Student: The target is a serine/threonine protein phosphatase from Actinomycetota: MNPDWTPHRRDDGELLGWIRPEGSGWVAVDLLGHDMTEPVEWLDAEEALEARGLGWLAEKWMLEREGAAPLAVRLVEVTPERIVVKSEDFGAIDAPLRTYELGWPAPAALRLRAPEDTPLTF

The starting antibody Fv, with each chain numbered sequentially, is: VH: EVQLVQSGAEVKKPGASVKVSCKASGYTFTSYLMHWVRQAPGQGLEWIGYIYPYNGETTYRRKFQGRVTMTADTSTSTVYMELSSLRSEDTAVYYCARELDPSFALDYWGQGTLVTVSS VL: DVQVTQSPSSLSASVGDRVTITCRSSQSEYIKLDEKGLSWYLHKPGKAPQLLIYEASKRASGVPDRFSGSGSGTDFTLTISSLQPEDFATYYCQQEYIDVLTFGQGTKVEIK

Co-folded model of the target and the binder:
């Protein structure tokens, strides 16, 4: 982790992301390692992280693949060392699922599910 | 004992469709992915896709997307693969194969179904 | 997408020989490939393929211990320590990548 990045935590101690310097301003960086803002004032960067919270990590995600249609996944681990996803289990406790380790920051292949993706009905 | 028994050989003309069946026995049908793999004469093995019989979810190799349809009938423990708009290069032996849970290894294979596409 | 290349494409050997076959997957831009997605198969004309090794190094049920697999990342090896008459066949590796399976082009092991 770059020492110039300042972790920003919620009141309960949960990490929301980082604030990094850029020029004369500050950039909010989310838990997937992506910039959330242009360079802004410090308070605005904090407010961006607070407004986003943590709930967005539990949304539905897709992992793009060239050999087939995108795979529906869930986030299992999110750290600066790695991101781990698991294929959607569709309610089956012993489903034949795999986990996949991605780098950090998250690659563009990992994206939120969009309305045009095939609906998950389970 | 796990067994996968496939339907018999087919001869088709270009542009037609073929539907190959694979009847499973000796294990819990809905707990394992079922894959389809083919081998054209003089060629290697080529993966086509899979179906998860529990819910009917499929994944197809992109080159077959739009021409292949896999379905499962849980009442008969049977998977079907239908390939449409047949061409001469689709001539091959088609295999169903069960995935070893939880790996993506294929531990039991059907006997193969020869599909011949000729004018 | 992951490309899978076997080496050699063919070889000639005698009963009792040690045979080594390699499998190399192209590097994934997004996913760390690992041993869990790598399998080896034996295939004879007129018969269904037979699983030999899964998860790079684990022998499938009923596979003799002369077959062993090793490797990690993108480089894997199948070794037959003492070739038997029934081992003359074509061998395939298979790499899994985000639920997509890709077979190597095959290695034909022929009697010398």
């Amino acid at each position: 982790m770059n020492p110039d990045w300042t972790p920003h935590r919620r009141d309960d101690g949960e990490l929301l992301g980082w604030i990094r310097p850029e020029g004369s301003g500050w950039v909010a960086v989310d838990l997937l390692g992506h910039d959330m803002t242009e360079p802004v004032e410090w308070l605005d960067a904090e407010e961006a992280l607070e407004a986003r919270g943590l709930g967005w990590l539990a949304e539905k995600w897709m992992l793009e693949r060239e050999g087939a249609a995108p795979l529906a996944v869930r986030l299992v681990e999110v750290t600066p060392e790695r991101i781990v996803v698991k294929s959607e289990d569709f309610g089956a406790i012993d489903a034949p699922l795999r986990t996949y380790e991605l780098g950090w920051p998250a690659p563009a292949a990992l994206r939120l599910r969009a309305p045009e993706d095939t609906p998950l009905t389970f | 004992e796990v067994q996968l028994v496939q339907s018999g050989a087919e001869v088709k003309k270009p542009g037609a469709s073929v539907k190959v069946s694979c009847k499973a026995s000796g294990y819990t049908f809905t707990s394992y992915l079922m894959h389809w793999v083919r081998q054209a004469p003089g060629q290697g093995l080529e993966w086509i896709g899979y179906i998860y019989p529990y819910n009917g979810e499929t994944t197809y190799r992109r080159k077959f997307q739009g021409r292949v349809t896999m379905t499962a009938d849980t009442s008969t423990s049977t998977v079907y693969m239908e390939l449409s708009s047949l061409r001469s290069e689709d001539t091959a032996v088609y295999y169903c194969a069960r995935e070893l849970d939880p790996s993506f290894a294929l531990d039991y294979w059907g006997q193969g179904t020869l599909v011949t596409v000729s004018s | 997408d992951v490309q899978v290349t076997q080496s050699p494409s063919s070889l000639s050997a005698s009963v009792g020989d040690r045979v080594t076959i390699t499998c190399r997957s192209s590097q994934s831009e997004y996913i760390k490939l690992d041993e869990k997605g790598l399998s080896w198969y034996l295939h004879k004309p007129g018969k269904a393929p037979q699983l030999l090794i899964y998860e790079a190094s684990k022998r499938a049920s009923g596979v003799p211990d002369r077959f062993s697999g090793s490797g990690s990342g993108t480089d894997f090896t199948l070794t037959i320590s003492s070739l038997q008459p029934e081992d003359f066949a074509t061998y395939y590796c298979q790499q899994e990548y985000i639920d997509v399976l890709t077979f190597g082009q095959g290695t034909k092991v022929e009697i010398k």

Tutor: All structures and binding effects here are predictions from modelled interfaces, not measurements.

Student: Light D to E at position 34: keep or toss, binding-wise?

Tutor: Toss; predicted binding worsens. This CDR-L1 aspartate forms a salt bridge with target R98. Glutamate keeps the charge, so its extra length may be the problem, but the mutant cannot be placed reliably.

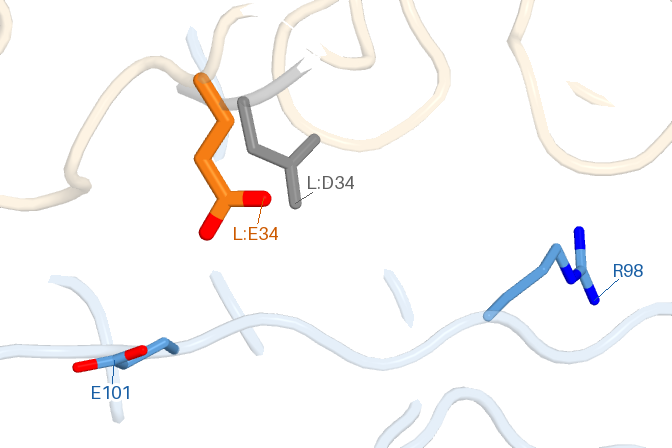
Light D to E at position 34, with the old side chain gray, the new one orange, and target R98 and E101 blue. Here and below, any dashes link polar atoms that lie close in one sampled model; the description keeps to bonds found in a majority of the models.

Student: Does light K to W at position 32 sacrifice binding strength?

Tutor: Yes, predicted strength drops. The lysine lies against target E101, making a salt bridge and a backbone hydrogen bond. Tryptophan's contacts are uncertain, but it cannot supply that charge pairing.

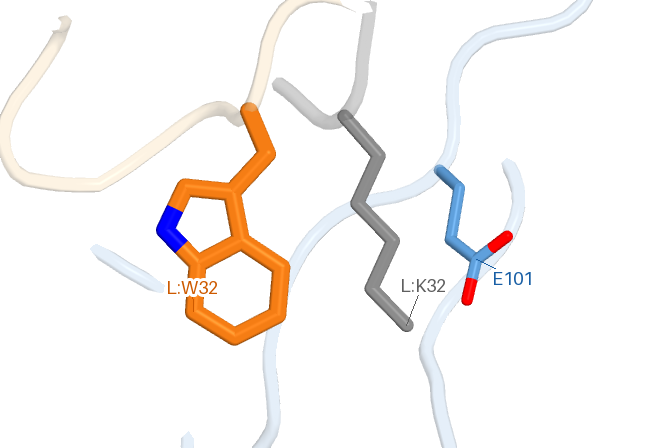
Light K to W at position 32, beside target E101.

Student: Characterise the binding outcome of light Y to K at position 30.

Tutor: Impaired binding is predicted. The tyrosine rests on target P107 and A109, a nonpolar patch that probably suits a ring better than a charge. No dependable arrangement emerges for the mutant.

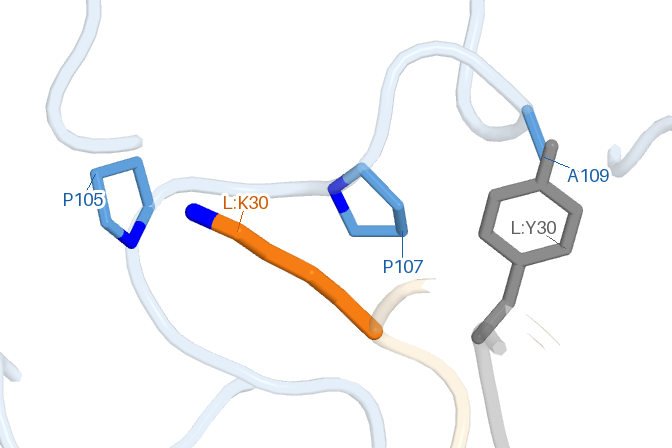
Light Y to K at position 30, with target P105, P107 and A109.

Student: How does light D to W at position 34 stack up against the incumbent?

Tutor: Behind it on predicted binding. Tryptophan cannot replace the salt bridge to target R98, and its placement is unclear. Since glutamate also loses, size may matter alongside charge.

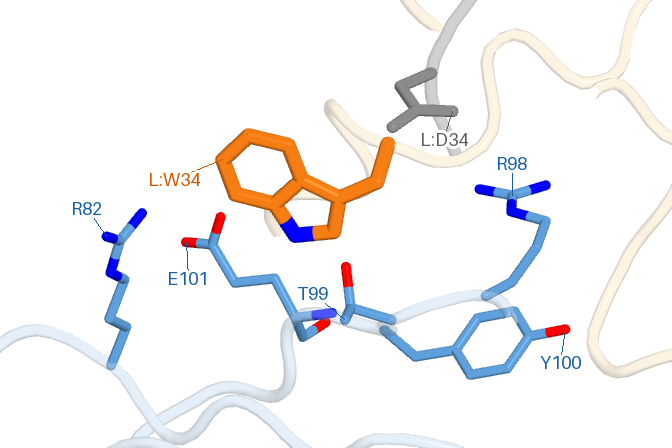
Light D to W at position 34, laid onto the earlier pose, with target R82, R98, T99, Y100 and E101.

Student: Does combining heavy D to W at position 101 with light Y to E at 30, E to D at 35 and L to I at 38 strengthen binding?

Tutor: No, modelled binding gets weaker, so the starting design stays. There, heavy D101 sits against target P96 and light Y30 against target P107 and A109, while the other two make no lasting contact. The mutant's geometry is unresolved, and no single edit can be blamed.

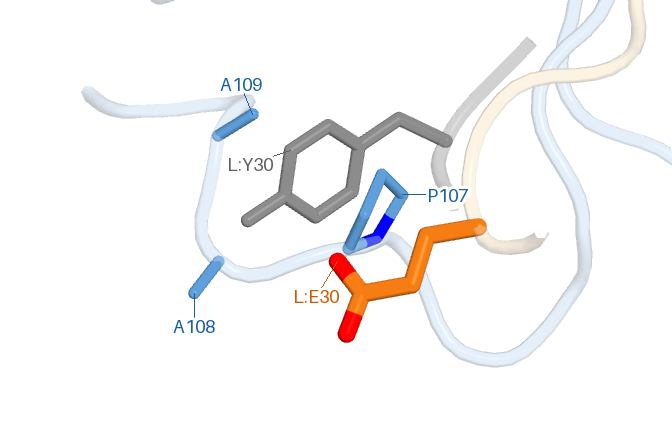
Light Y to E at position 30, with target P107, A108 and A109.

Student: Tell me whether heavy E to G at position 57 leaves binding better or worse.

Tutor: Better, by prediction, making this the incumbent. The CDR-H2 glutamate only grazes target F90, and glycine grazes target T121. Elsewhere, light V100 gains packing against target R65. Glycine may let the loop settle differently, but these contacts hardly explain the gain.

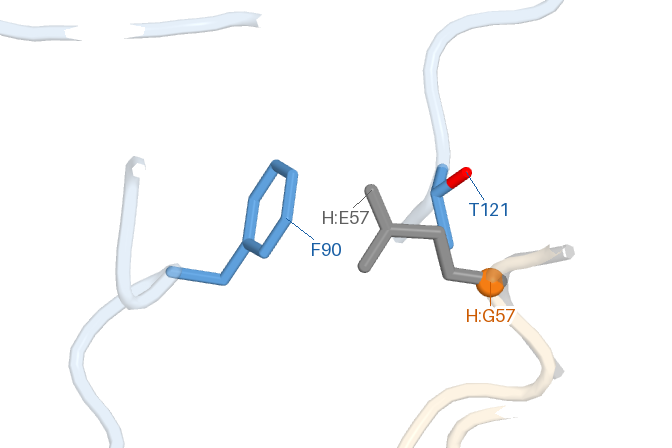
Heavy E to G at position 57, with target F90 and T121.

Student: Light K to R at position 32: keep or toss?

Tutor: Toss; computed binding worsens. The incumbent's lysine has packing and a backbone hydrogen bond with target E101, whereas arginine merely brushes it. Positive charge alone seems insufficient.

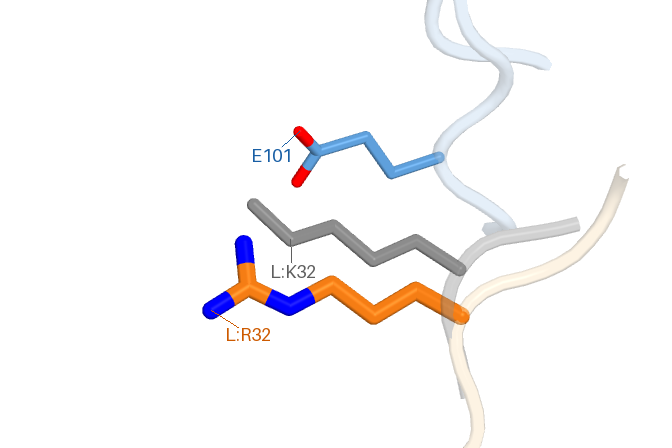
Light K to R at position 32, beside target E101.

Student: Does light E to Y at position 96 sacrifice binding strength?

Tutor: Yes, the predicted loss is large. This CDR-L3 glutamate nestles against target R98 and Y100, with a salt bridge to the first and a hydrogen bond to the second. The mutant has no trustworthy pose, but a neutral ring probably suits this polar spot poorly.

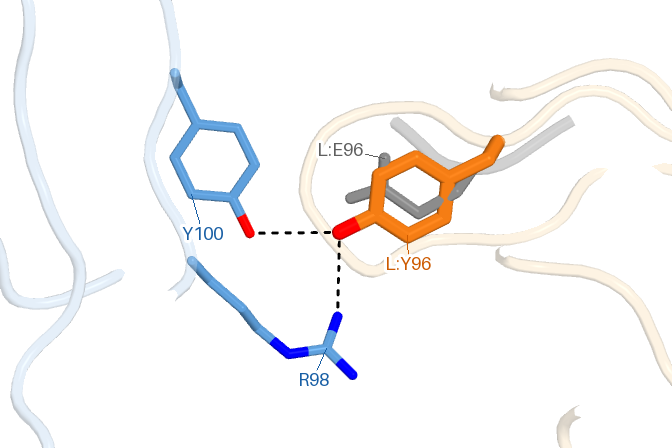
Light E to Y at position 96, with target R98 and Y100.

Student: Characterise the outcome of light E to W at position 96.

Tutor: Severely impaired binding is predicted, again with uncertain geometry. Like tyrosine, tryptophan removes charge and adds bulk where glutamate meets target R98 and Y100; either could hurt.

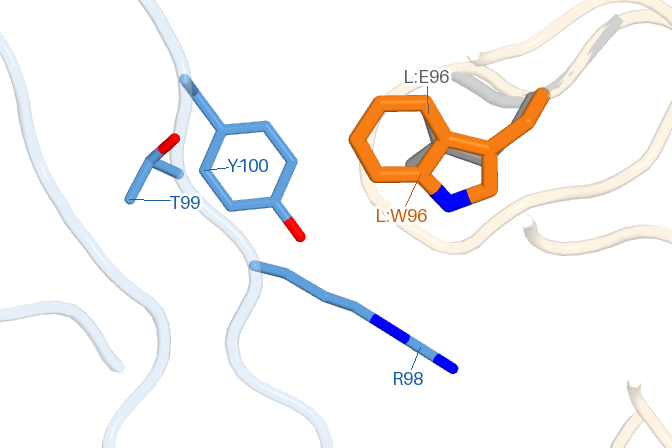
Light E to W at position 96, with target R98, T99 and Y100.

Student: How does light D to T at position 99 stack up against the incumbent?

Tutor: Ahead on predicted binding, so it carries forward. Threonine keeps the packing on target L71 and the backbone hydrogen bond to target Y100, and trades another bond to Y100 for one to target R65, which may help. Heavy Y50 also replaces heavy N55 against target F122, while light E96 and V100 lose some packing.

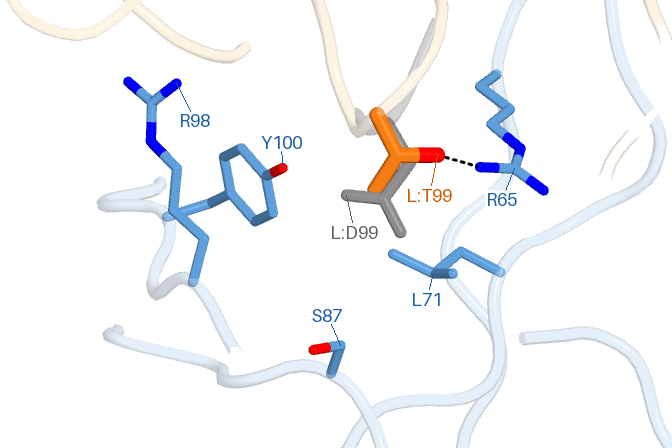
Light D to T at position 99, with target R65, L71, S87, R98 and Y100.

Student: Do heavy Y to N at position 52 and G to E at 57, plus light G to D at 37 and E to D at 96, strengthen binding?

Tutor: No, predicted binding gets far weaker. Heavy Y52 covers target A92, A95, P96 and F122, whereas asparagine only skims target D89. Light D96, perhaps too short, loses target R98 and Y100, and light D37 holds nothing steadily. Heavy E57 reaches target F122, but heavy L33 and Y50 let go of it. The edits' individual costs cannot be separated.

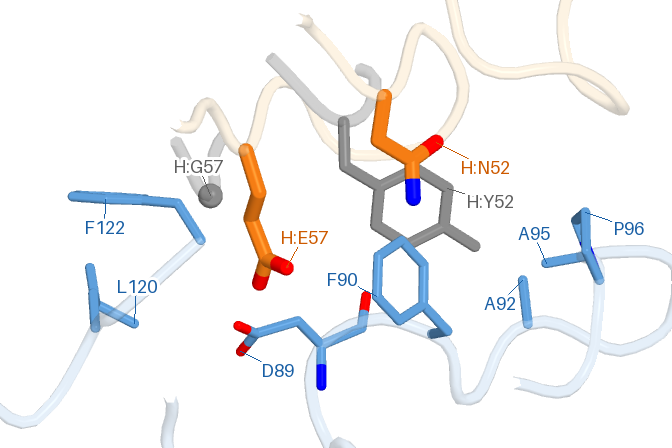
Heavy Y to N at position 52 and G to E at 57, with target residues including D89, A92, A95, P96 and F122.

Student: Tell me whether heavy L to I at position 33 leaves binding better or worse.

Tutor: Neither; predicted binding looks about equal, so leucine stays. Isoleucine in CDR-H1 keeps target F122 but loses target P96. Target R98 swaps its salt bridges with light D34 and E96 for one with heavy E99, suggesting its acidic partner can vary.

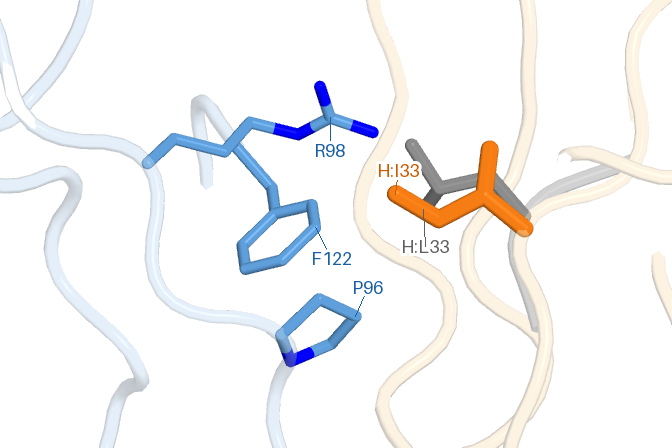
Heavy L to I at position 33, with target P96, R98 and F122.

Student: Heavy S to D at position 31: keep or toss?

Tutor: Either. Modelled binding is essentially unaffected, and the incumbent stays. Serine scarcely reaches target D94 and P96, and aspartate makes no stable contact, so little seems at stake.

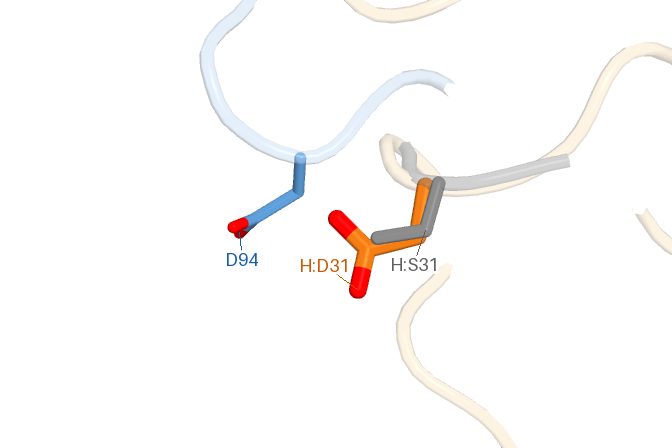
Heavy S to D at position 31, with target D94.

Student: Do heavy S to G at position 31 and Y to D at 52, plus light Y to K at 30 and K to R at 36, sacrifice strength?

Tutor: Yes, predicted strength falls sharply, with no reliable placement. Heavy S31 and light K36 are peripheral, but heavy Y52 covers the patch around target P96, and light Y30 meets target A109. Replacing those rings with charges is a plausible cause, though not isolated.

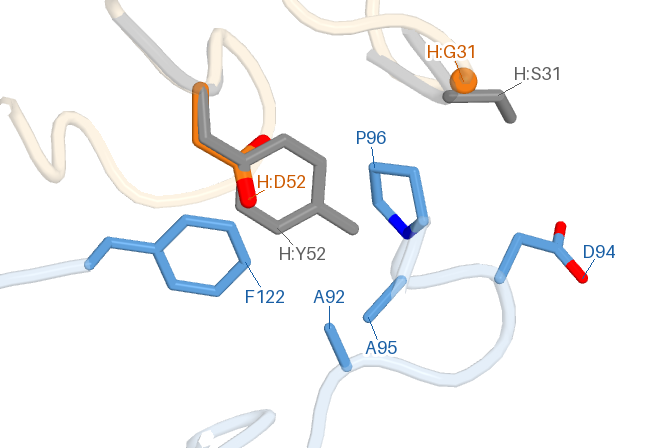
Heavy Y to D at position 52 and S to G at 31, laid onto the earlier pose, with target A92, D94, A95, P96 and F122.

Student: Characterise heavy Y to E at position 50 with light Y to R at 30, I to N at 31 and V to I at 100.

Tutor: Greatly impaired binding is expected. Heavy Y50 lies against target F122 and hydrogen-bonds to its backbone. Light Y30 meets target A109, light I31 meets target Y100 and L102, and light V100 is marginal. Losing nonpolar surface may explain the result, but the new contacts are unknown.

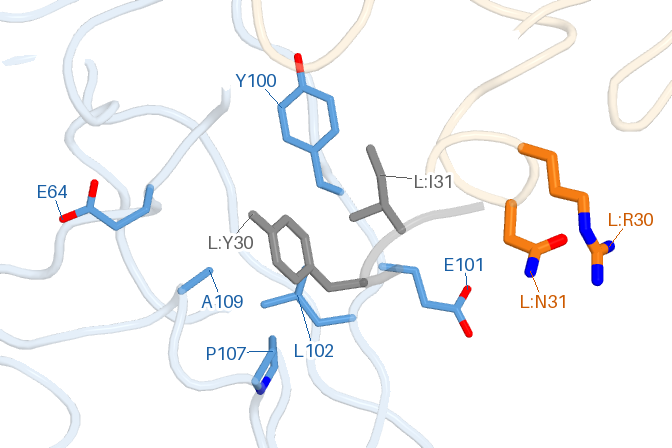
Light Y to R at position 30 and I to N at 31, laid onto the earlier pose, with target residues including Y100, L102 and A109.

Student: How does the mutant with light E to P at position 35, I to F at 98, T to G at 99 and L to F at 101 stack up?

Tutor: Ahead on predicted binding, so all four carry forward. Light F98 keeps isoleucine's contacts with target L63 and R65, and trades target L71 for Y100 and L102. Light G99 loses target R65 and L71 but retains the backbone bond to target Y100. Light P35 has no steady partner, and light F101 only brushes target R98, whose salt bridge with light D34 gives way to one with heavy E99. Light F98's ring may fill the hydrophobic patch better, but no edit can take individual credit.

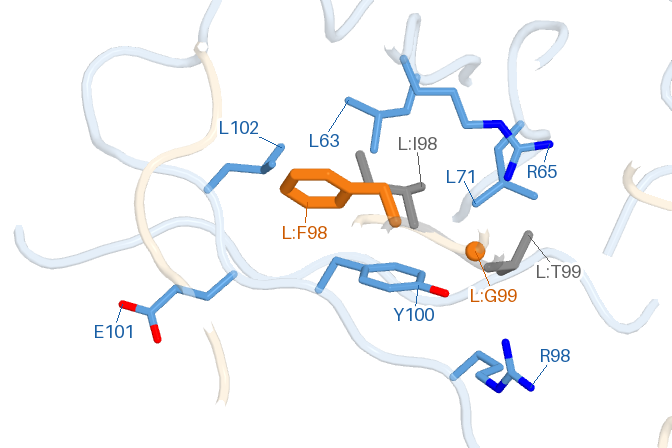
Light I to F at position 98 and T to G at 99, with target residues including L63, R65, L71, Y100 and L102.

Student: Do heavy S to K at position 31, N to M at 55 and T to D at 59, plus light K to H at 32, strengthen binding?

Tutor: No, predicted binding gets far weaker. Heavy D59 forms a salt bridge with target R65, but loses threonine's hydrogen bond to the backbone of target F122, which heavy L33 and Y50 also release. Light H32 loses the salt bridge to target E101, while heavy positions 31 and 55 stay marginal. Together, the losses apparently outweigh the new charge pair.

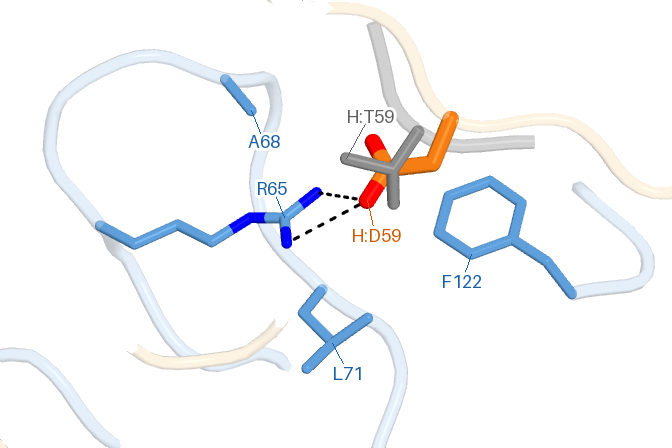
Heavy T to D at position 59, with target R65, A68, L71 and F122.

Student: Which design is best overall?

Tutor: The one carrying heavy G57 and light P35, F98, G99 and F101. Its predicted binding is far better than the start's, though the modelled interface is only moderately certain. Its sequence is: VH: EVQLVQSGAEVKKPGASVKVSCKASGYTFTSYLMHWVRQAPGQGLEWIGYIYPYNGGTTYRRKFQGRVTMTADTSTSTVYMELSSLRSEDTAVYYCARELDPSFALDYWGQGTLVTVSS VL: DVQVTQSPSSLSASVGDRVTITCRSSQSEYIKLDPKGLSWYLHKPGKAPQLLIYEASKRASGVPDRFSGSGSGTDFTLTISSLQPEDFATYYCQQEYFGVFTFGQGTKVEIK

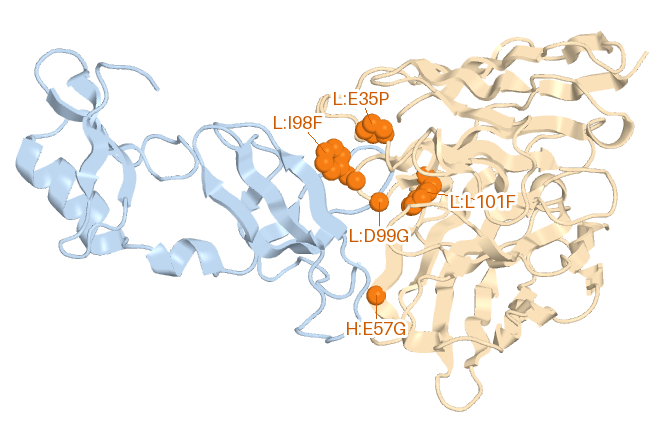
The final complex, with the target pale blue, the binder pale orange and side chains that differ from the start as orange spheres.

Student: What does this target want from a binder?

Tutor: The predictions favor rings and hydrophobic side chains on its nonpolar patches: heavy L33, Y50 and Y52 around target P96 and F122, light F98 against target L63, Y100 and L102, and light Y30 on target A109.

Among polar contacts, they favor lysine at light 32 for target E101, glutamate at light 96 for target Y100, and an acidic partner for target R98, here heavy E99. Heavy T59 and R62 hydrogen-bond to the loop around target R65. Glycine suits heavy 57 and, in this combination, light 99.

They disfavor replacing the contacting tyrosines with charges, or putting large rings at light 32, 34 or 96. Even charge-preserving edits at light 32 and 34 weaken predicted binding, so shape appears to matter alongside charge.